This site on the DUF3791 domain-containing protein from an unclassified Adlercreutzia posed a mixed chemical problem. Its largely helical surface set leucines and tyrosines among acidic residues and arginines, so a binder had to cover nonpolar groups without stranding charges away from water. The binder here was a nanobody. All structures and outcomes were computed rather than measured, so each statement about binding is a prediction from a modeled interface.

Target sequence: MDRQREITYMQVRMARCAMRTWDATLSQVSQRFAKYDVTAYIEQNYDLLHLEGDEAVFEDVAAYVNRREAEEHAQAR

Starting nanobody: QVQLVESGGGLVQAGGSLRLSCAASGSTSSISAMGWYRQAPGKQRDFLAVIRPSGRTGYADSVKGRFTISRDNAKNTAYLQMNSLKVEDTAVYYCAAGSRSGSPGPYWGQGTQVTVSS

Folding the sequences together gives this model.
Amino acid sequence: MDRQREITYMQVRMARCAMRTWDATLSQVSQRFAKYDVTAYIEQNYDLLHLEGDEAVFEDVAAYVNRREAEEHAQAR
Amino acid sequence: QVQLVESGGGLVQAGGSLRLSCAASGSTSSISAMGWYRQAPGKQRDFLAVIRPSGRTGYADSVKGRFTISRDNAKNTAYLQMNSLKVEDTAVYYCAAGSRSGSPGPYWGQGTQVTVSS
Repeated sequence: MDRQREITYMQVRMARCAMRTWDATLSQVSQRFAKYDVTAYIEQNYDLLHLEGDEAVFEDVAAYVNRREAEEHAQAR
Repeated sequence: QVQLVESGGGLVQAGGSLRLSCAASGSTSSISAMGWYRQAPGKQRDFLAVIRPSGRTGYADSVKGRFTISRDNAKNTAYLQMNSLKVEDTAVYYCAAGSRSGSPGPYWGQGTQVTVSS
């Protein structure tokens, strides 16, 4: 079973979706994904995500990032 | 924090039906997908079904056609209707919910035992 490779592939495809959607470089996306644990999010939620197409998965990932960011700003104030 | 509480498990004869419920409480506005897993003794936890906030569903091949997942978004509750149960379906059934806050991992319930007798 190549589950880890499938998880990695999803992580890569979501980075590409983020580059397009956020109009960002790979470096910028990688930094933001690292800041909010996006690779861990995808890995730990893989079963809940993997039956969806890339657009639906990215909607979930982006919502997760946005909520993590809002939580960070609320705590920093 | 989100808490998940499963209910509806029990003993049922082969060929029978059972409906599991998973009620979420706490910071439930952060919940995304909800899903069901099961774990038989000595085995790894197996994914069974997922339902997303949109209502879109997916199923593992082993239960497709026999199990149906649904959710009531207003109650933050997911359901698993299990029909044509087999002895092989005997396991502890776990609810999971994807969170859009804090920790990257999903929330898990404590599990409910389903035992199918022949």

Residues are numbered sequentially along each chain, not by an antibody scheme. Every substitution was made in the binder, and each trial was compared with its parent, the best design up to that point.

## Trial 1: S99D+P104T

In CDR3, Ser99 grazed the target's Tyr41 and Tyr64, while Pro104 rested against target Ala40, Tyr41 and Gln44 and made a backbone hydrogen bond to Asn45. In the S99D+P104T variant, the binder's predicted hold was far weaker. No reliable pose emerged. Losing proline's rigidity or placing a charge beside aromatic rings could have been responsible.

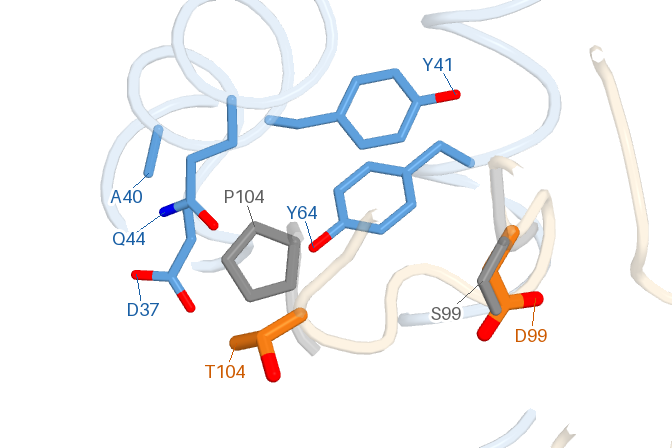
P104T and S99D laid onto the parent's pose near target Tyr41 and Tyr64, with old side chains gray, new ones orange and target residues blue. The close-ups each come from a single predicted structure, whose polar contacts are dashed; the description keeps to bonds found in a majority of the models.

## Trial 2: S32H+R52K+G58Q

Arg52 in CDR2 formed salt bridges with target Glu52 and Asp60 and hydrogen-bonded to the Leu48 backbone. Binder Ser32 brushed target Tyr41 and Asp60, and binder Gly58 brushed target Leu51. With S32H+R52K+G58Q built in, the nanobody was predicted to be a far looser partner. It could not be placed confidently. Lysine may have failed to reproduce arginine's spread of hydrogen bonds, though that substitution was not isolated.

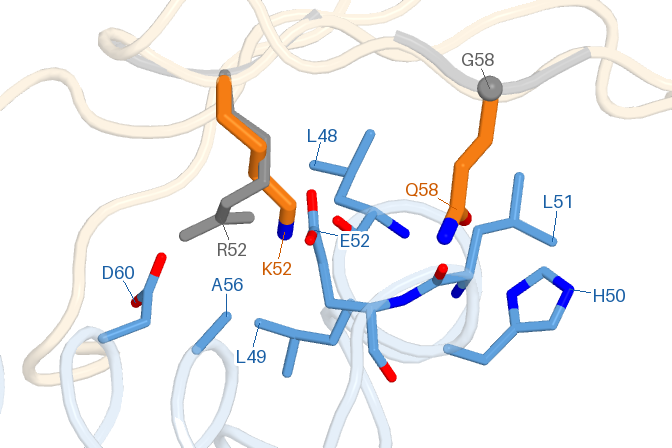
R52K and G58Q laid onto the parent's pose near target Leu51, Glu52 and Asp60.

## Trial 3: R56H+G58L

Arg56 in CDR2 lay against target Glu52 in a salt bridge, while Gly58 scarcely reached target Leu51. R56H+G58L was predicted to strongly disfavor complex formation. With no dependable pose, the lost charge pair could not be distinguished from crowding by the new leucine as a cause.

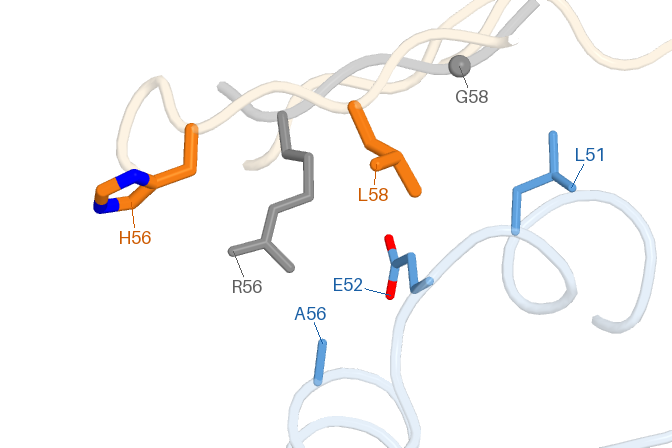
R56H and G58L beside target Leu51, Glu52 and Ala56.

## Trial 4: S101I+S103F

Both CDR3 serines lightly touched target Tyr64, and Ser101 also skimmed target Arg67, Arg68 and Glu71. With S101I+S103F, computed binding came out weaker than for the parent. The new contacts were uncertain, but bulky nonpolar groups may have suited this charged stretch poorly.

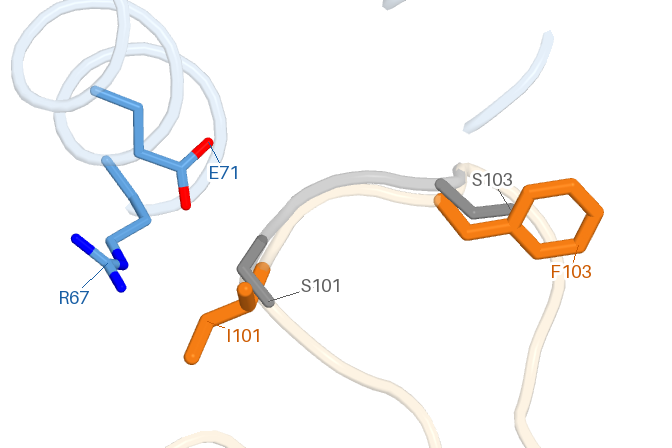
S101I and S103F near target Arg67 and Glu71.

## Trial 5: S32Y+S101Y

Ser32 in CDR1 sat at the edge of target Tyr41 and Asp60, and binder Ser101 bordered the target's Arg67 region. S32Y+S101Y was expected to weaken the complex. Modeling gave no trustworthy arrangement; perhaps the rings needed more room than the serines had left.

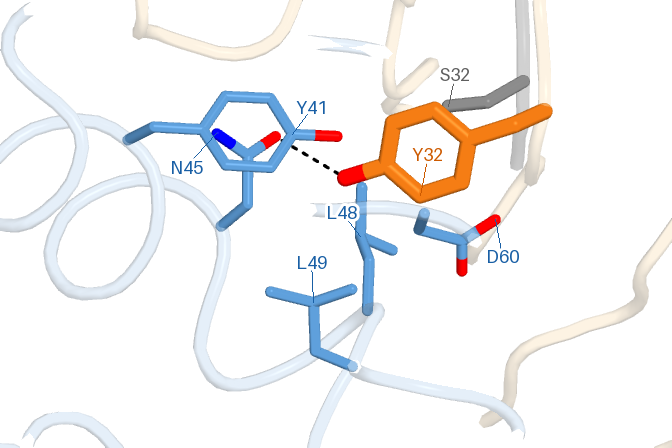
S32Y among target Tyr41, Leu48 and Asp60.

## Trial 6: R52M+R100Y

Binder Arg52 paired with target Glu52 and Asp60, and Arg100 in CDR3 leaned on target Ala63 and Arg67. The R52M+R100Y variant had a weaker modeled hold on the target. Its placement was unresolved. Removing positive charges opposite an acidic surface was a plausible cause.

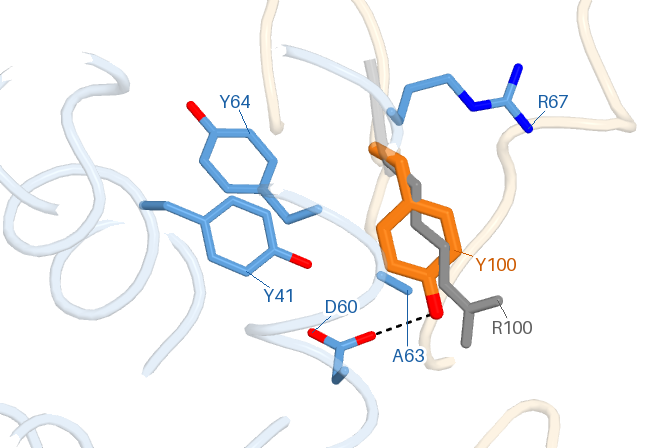
R100Y near target Asp60, Ala63 and Arg67.

## Trial 7: G102E+P104G

Binder Gly102 made backbone hydrogen bonds to target Arg68 and Glu71, and binder Pro104 covered target Ala40, Tyr41 and Gln44. Once given G102E+P104G, the nanobody was predicted to be a looser partner. No convincing pose followed. Glutamate might have repelled target Glu71, and exchanging proline for glycine might have slackened the loop.

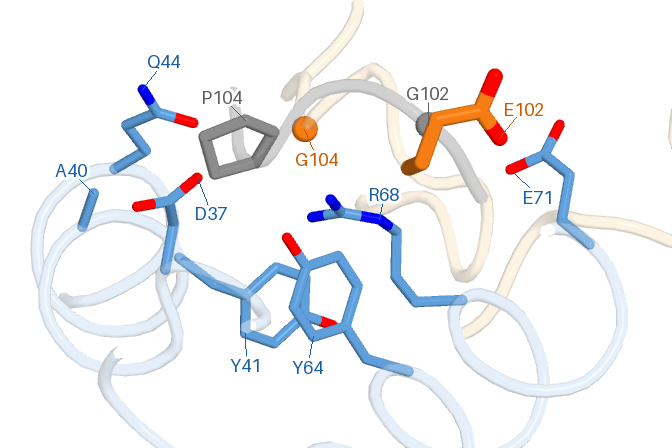
P104G and G102E with target Tyr41, Gln44, Arg68 and Glu71.

## Trial 8: G98L+R100K

Gly98 in CDR3 only grazed target Asn45 and Leu48, while Arg100 lay along target Ala63 and Arg67. G98L+R100K likely favored complex formation, according to the prediction, and the variant became the parent. Leu98 now nestled against target Tyr41, Asn45, Leu48 and Asp60, while Lys100 kept arginine's contacts. This suggested that leucine had filled an empty space, although neither substitution was tested alone.

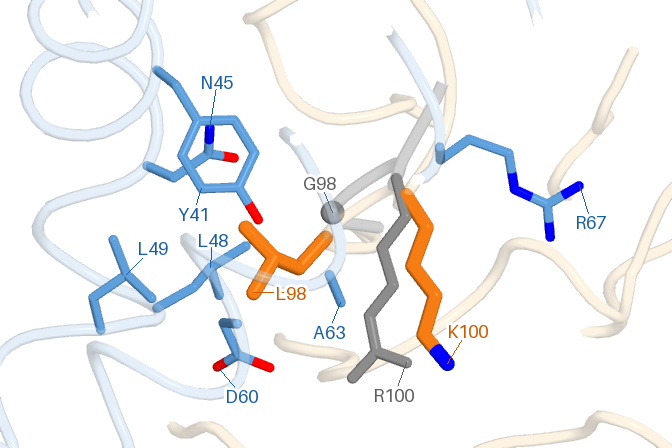
R100K and G98L with target Tyr41, Leu48, Asp60 and Arg67.

## Trial 9: L98S+S101F

Binder Leu98 sat among target Tyr41, Asn45, Leu48 and Asp60, and binder Ser101 skimmed target Tyr64, Arg67 and Glu71. With L98S+S101F, predicted binding fell below the parent's. Ser98 hardly reached the target. Phe101 met target Arg67, but binder Lys100 lost that contact and binder Gly102 lost its bond to target Glu71. Both the vacated space and a shifted loop may have contributed.

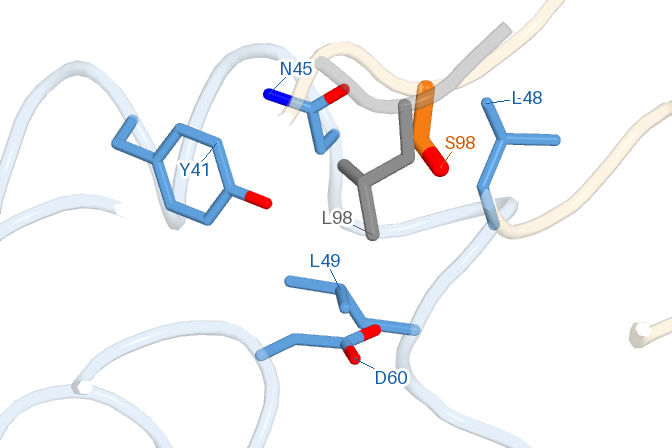
L98S among target Tyr41, Asn45 and Leu48.

## Trial 10: S101V+P104I

Binder Ser101 made only glancing contacts, whereas binder Pro104 rested on target Ala40, Tyr41 and Gln44. S101V+P104I was expected to weaken the complex. Val101 pressed against target Arg67, and Ile104 kept proline's contacts and added target Asp37, but binder Gly102 again lost its bond to target Glu71. The extra packing apparently did not repay a disturbed loop.

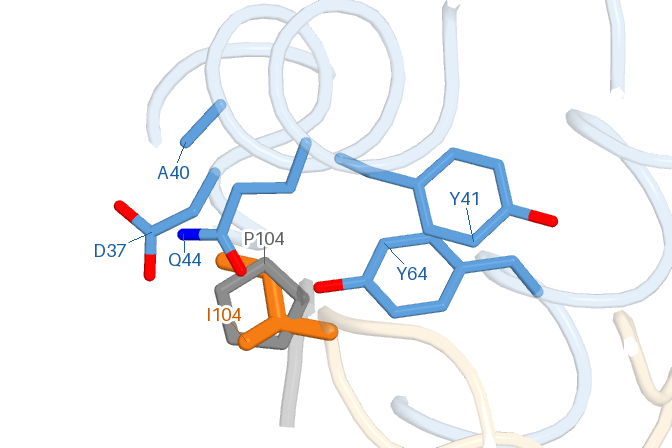
P104I beside target Asp37, Ala40, Tyr41 and Gln44.

## Trial 11: K100R+G102Y+S103E

In CDR3, Lys100 touched target Ala63 and Arg67, Gly102 bonded to target Glu71, and Ser103 brushed target Tyr64. In the K100R+G102Y+S103E variant, the computed hold was weaker. Arg100 formed a salt bridge with target Asp60, while binder Ser32 lost the hydrogen bond it had by then formed there. Tyr102 made backbone bonds to target Tyr64 and Arg68 instead of Glu71, and Glu103 stayed peripheral. The new polar contacts may have been worth less than those displaced.

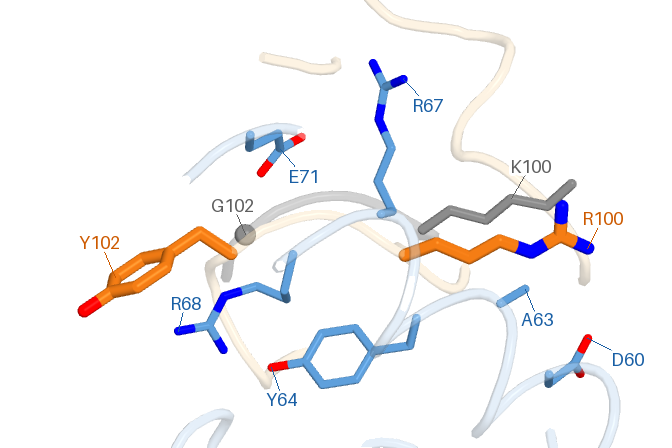
K100R and G102Y with target Asp60, Tyr64 and Arg68.

## Trial 12: S30T+L98Y+S103A

Binder Ser30 and Ser103 grazed target Arg67 and Tyr64, respectively, while binder Leu98 occupied the space by target Tyr41 and Leu48. With S30T+L98Y+S103A introduced, the nanobody was modeled as a far looser partner. It had no reliable pose. Tyrosine may have been too large for leucine's space, though the milder substitutions could not be excluded.

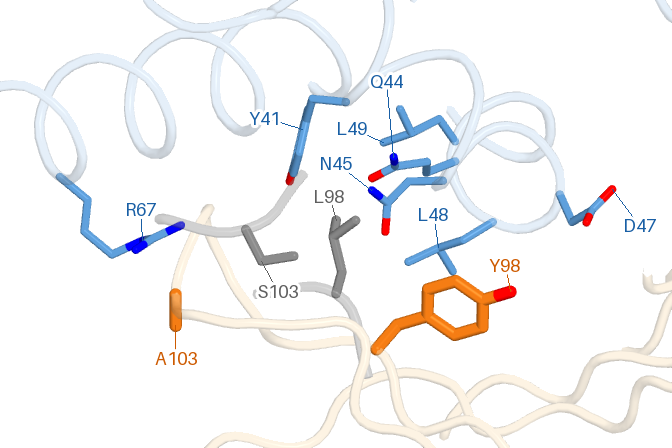
L98Y and S103A with target Tyr41, Leu48 and Arg67.

## Trial 13: L98D+P106T

Binder Leu98 contacted target Tyr41, Asn45, Leu48 and Asp60, and Pro106 in CDR3 lay against target Gln44. L98D+P106T was predicted to disfavor complex formation greatly. The complex could not be modeled with confidence. Burying a carboxylate near target Asp60 would probably have been costly, and losing proline may have loosened the loop.

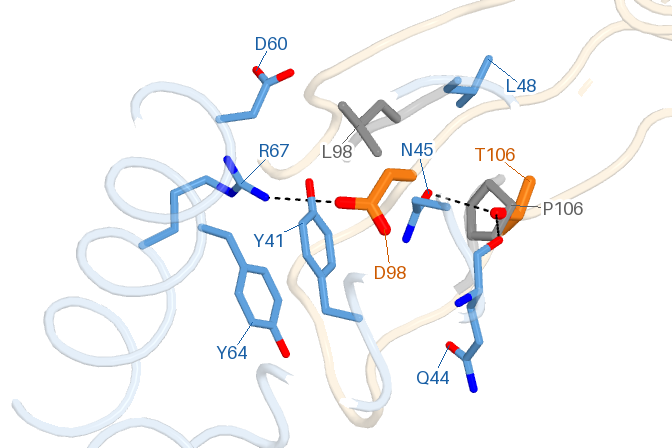
L98D and P106T near target Gln44, Leu48 and Asp60.

## Trial 14: V50L+S99A+G102S

Val50 in CDR2 touched target Leu48, binder Ser99 skimmed target Tyr41 and Tyr64, and binder Gly102 made a backbone bond to target Glu71. With V50L+S99A+G102S, predicted binding came out stronger than for the parent, and all three were carried forward. Leu50 spanned target Leu48 and Leu51, Ala99 had no lasting contact, and Ser102 lay against target Arg67 and Arg68 while hydrogen-bonding to Glu71.

Elsewhere, binder Lys100 traded packing against target Arg67 for Glu59, binder Pro106 gained target Leu48, and binder Pro104 left target Ala40 and Tyr41. Better nonpolar coverage and a small polar side chain near the charges may both have helped.

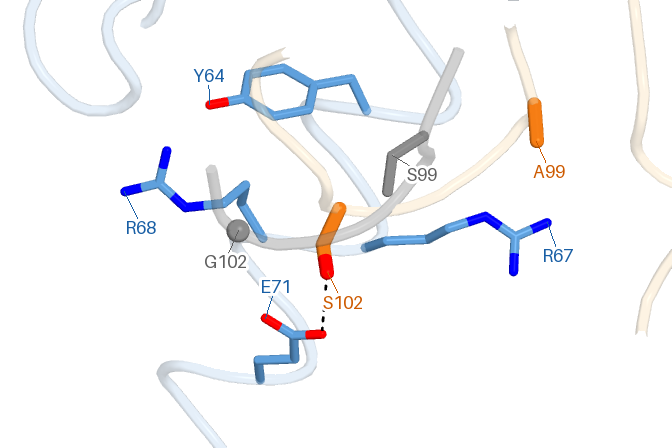
G102S and S99A with target Tyr64, Arg67, Arg68 and Glu71.

## Trial 15: R56D+T57H

In this parent, binder Arg56 no longer paired with target Glu52, but rested on target Leu51 and hydrogen-bonded to its backbone. Binder Thr57 brushed the same leucine. R56D+T57H was expected to strengthen the complex, and the variant became the parent. Asp56 made no persistent contact and His57 remained marginal, so the contacts did not explain the gain.

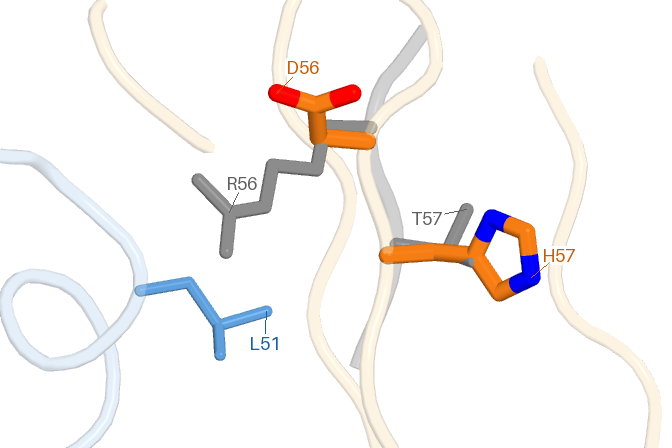
R56D and T57H beside target Leu51.

## Trial 16: S32K+L50N+L98M

Binder Ser32 hydrogen-bonded to target Asp60, binder Leu50 covered target Leu48 and Leu51, and binder Leu98 met target Asn45, Leu48 and Leu49. In the S32K+L50N+L98M variant, the predicted hold was far weaker. Lys32 formed a salt bridge with target Asp60, while binder Lys100 lost its own bridge there and its packing against target Glu59 and Ala63. Met98 and Asn50 kept their neighbors, with Asn50 adding a bond to the target's Asp47 backbone. Competing lysines and a polar amide against leucines were both plausible costs.

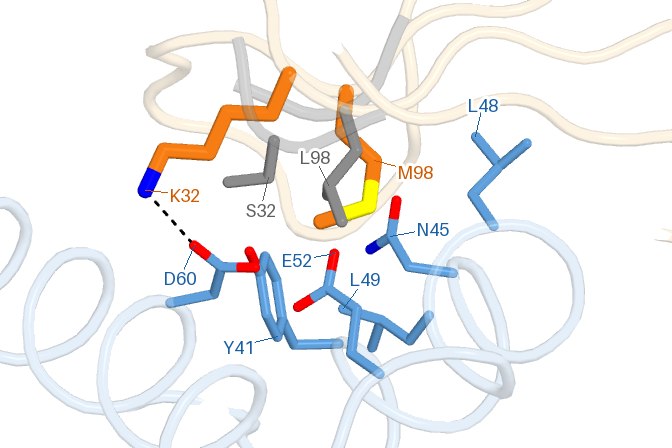
L98M and S32K with target Leu48, Leu49 and Asp60.

## The final design and the target's preferences

The best design came from trial 15 and carried V50L+R56D+T57H+G98L+S99A+R100K+G102S. It was predicted to bind far better than the starting nanobody, with a confidently modeled interface.

Final sequence: QVQLVESGGGLVQAGGSLRLSCAASGSTSSISAMGWYRQAPGKQRDFLALIRPSGDHGYADSVKGRFTISRDNAKNTAYLQMNSLKVEDTAVYYCAALAKSSSPGPYWGQGTQVTVSS

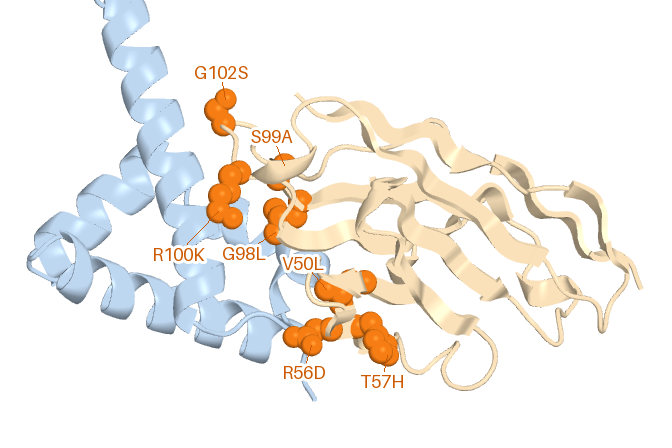
The whole final complex, with the target pale blue, the binder pale orange and side chains that differ from the start as orange spheres.

The predictions favored aliphatic side chains against the target's Leu48, Leu49 and Leu51, supplied by binder Leu50 and Leu98 with support from Pro106. Around that patch they favored partners for the target's acids: binder Tyr37 for Asp47, binder Arg52 for Glu52, binder Ser32 and Lys100 for Asp60, and binder Ser102 for Glu71. Framework Phe47 lay against target Asp47 and His50, and binder Pro104 kept its backbone bond to target Asn45.

Because substitutions always came in groups, the warnings are inferences. The predictions disfavored variants with a small polar, acidic or aromatic residue at binder position 98, a larger residue at 32, a nonpolar or aromatic one at 101, glutamate or tyrosine at 102, or a replacement for Arg52 or Pro104. Overall, they favored covering the leucine patch snugly while keeping the surrounding acids paired.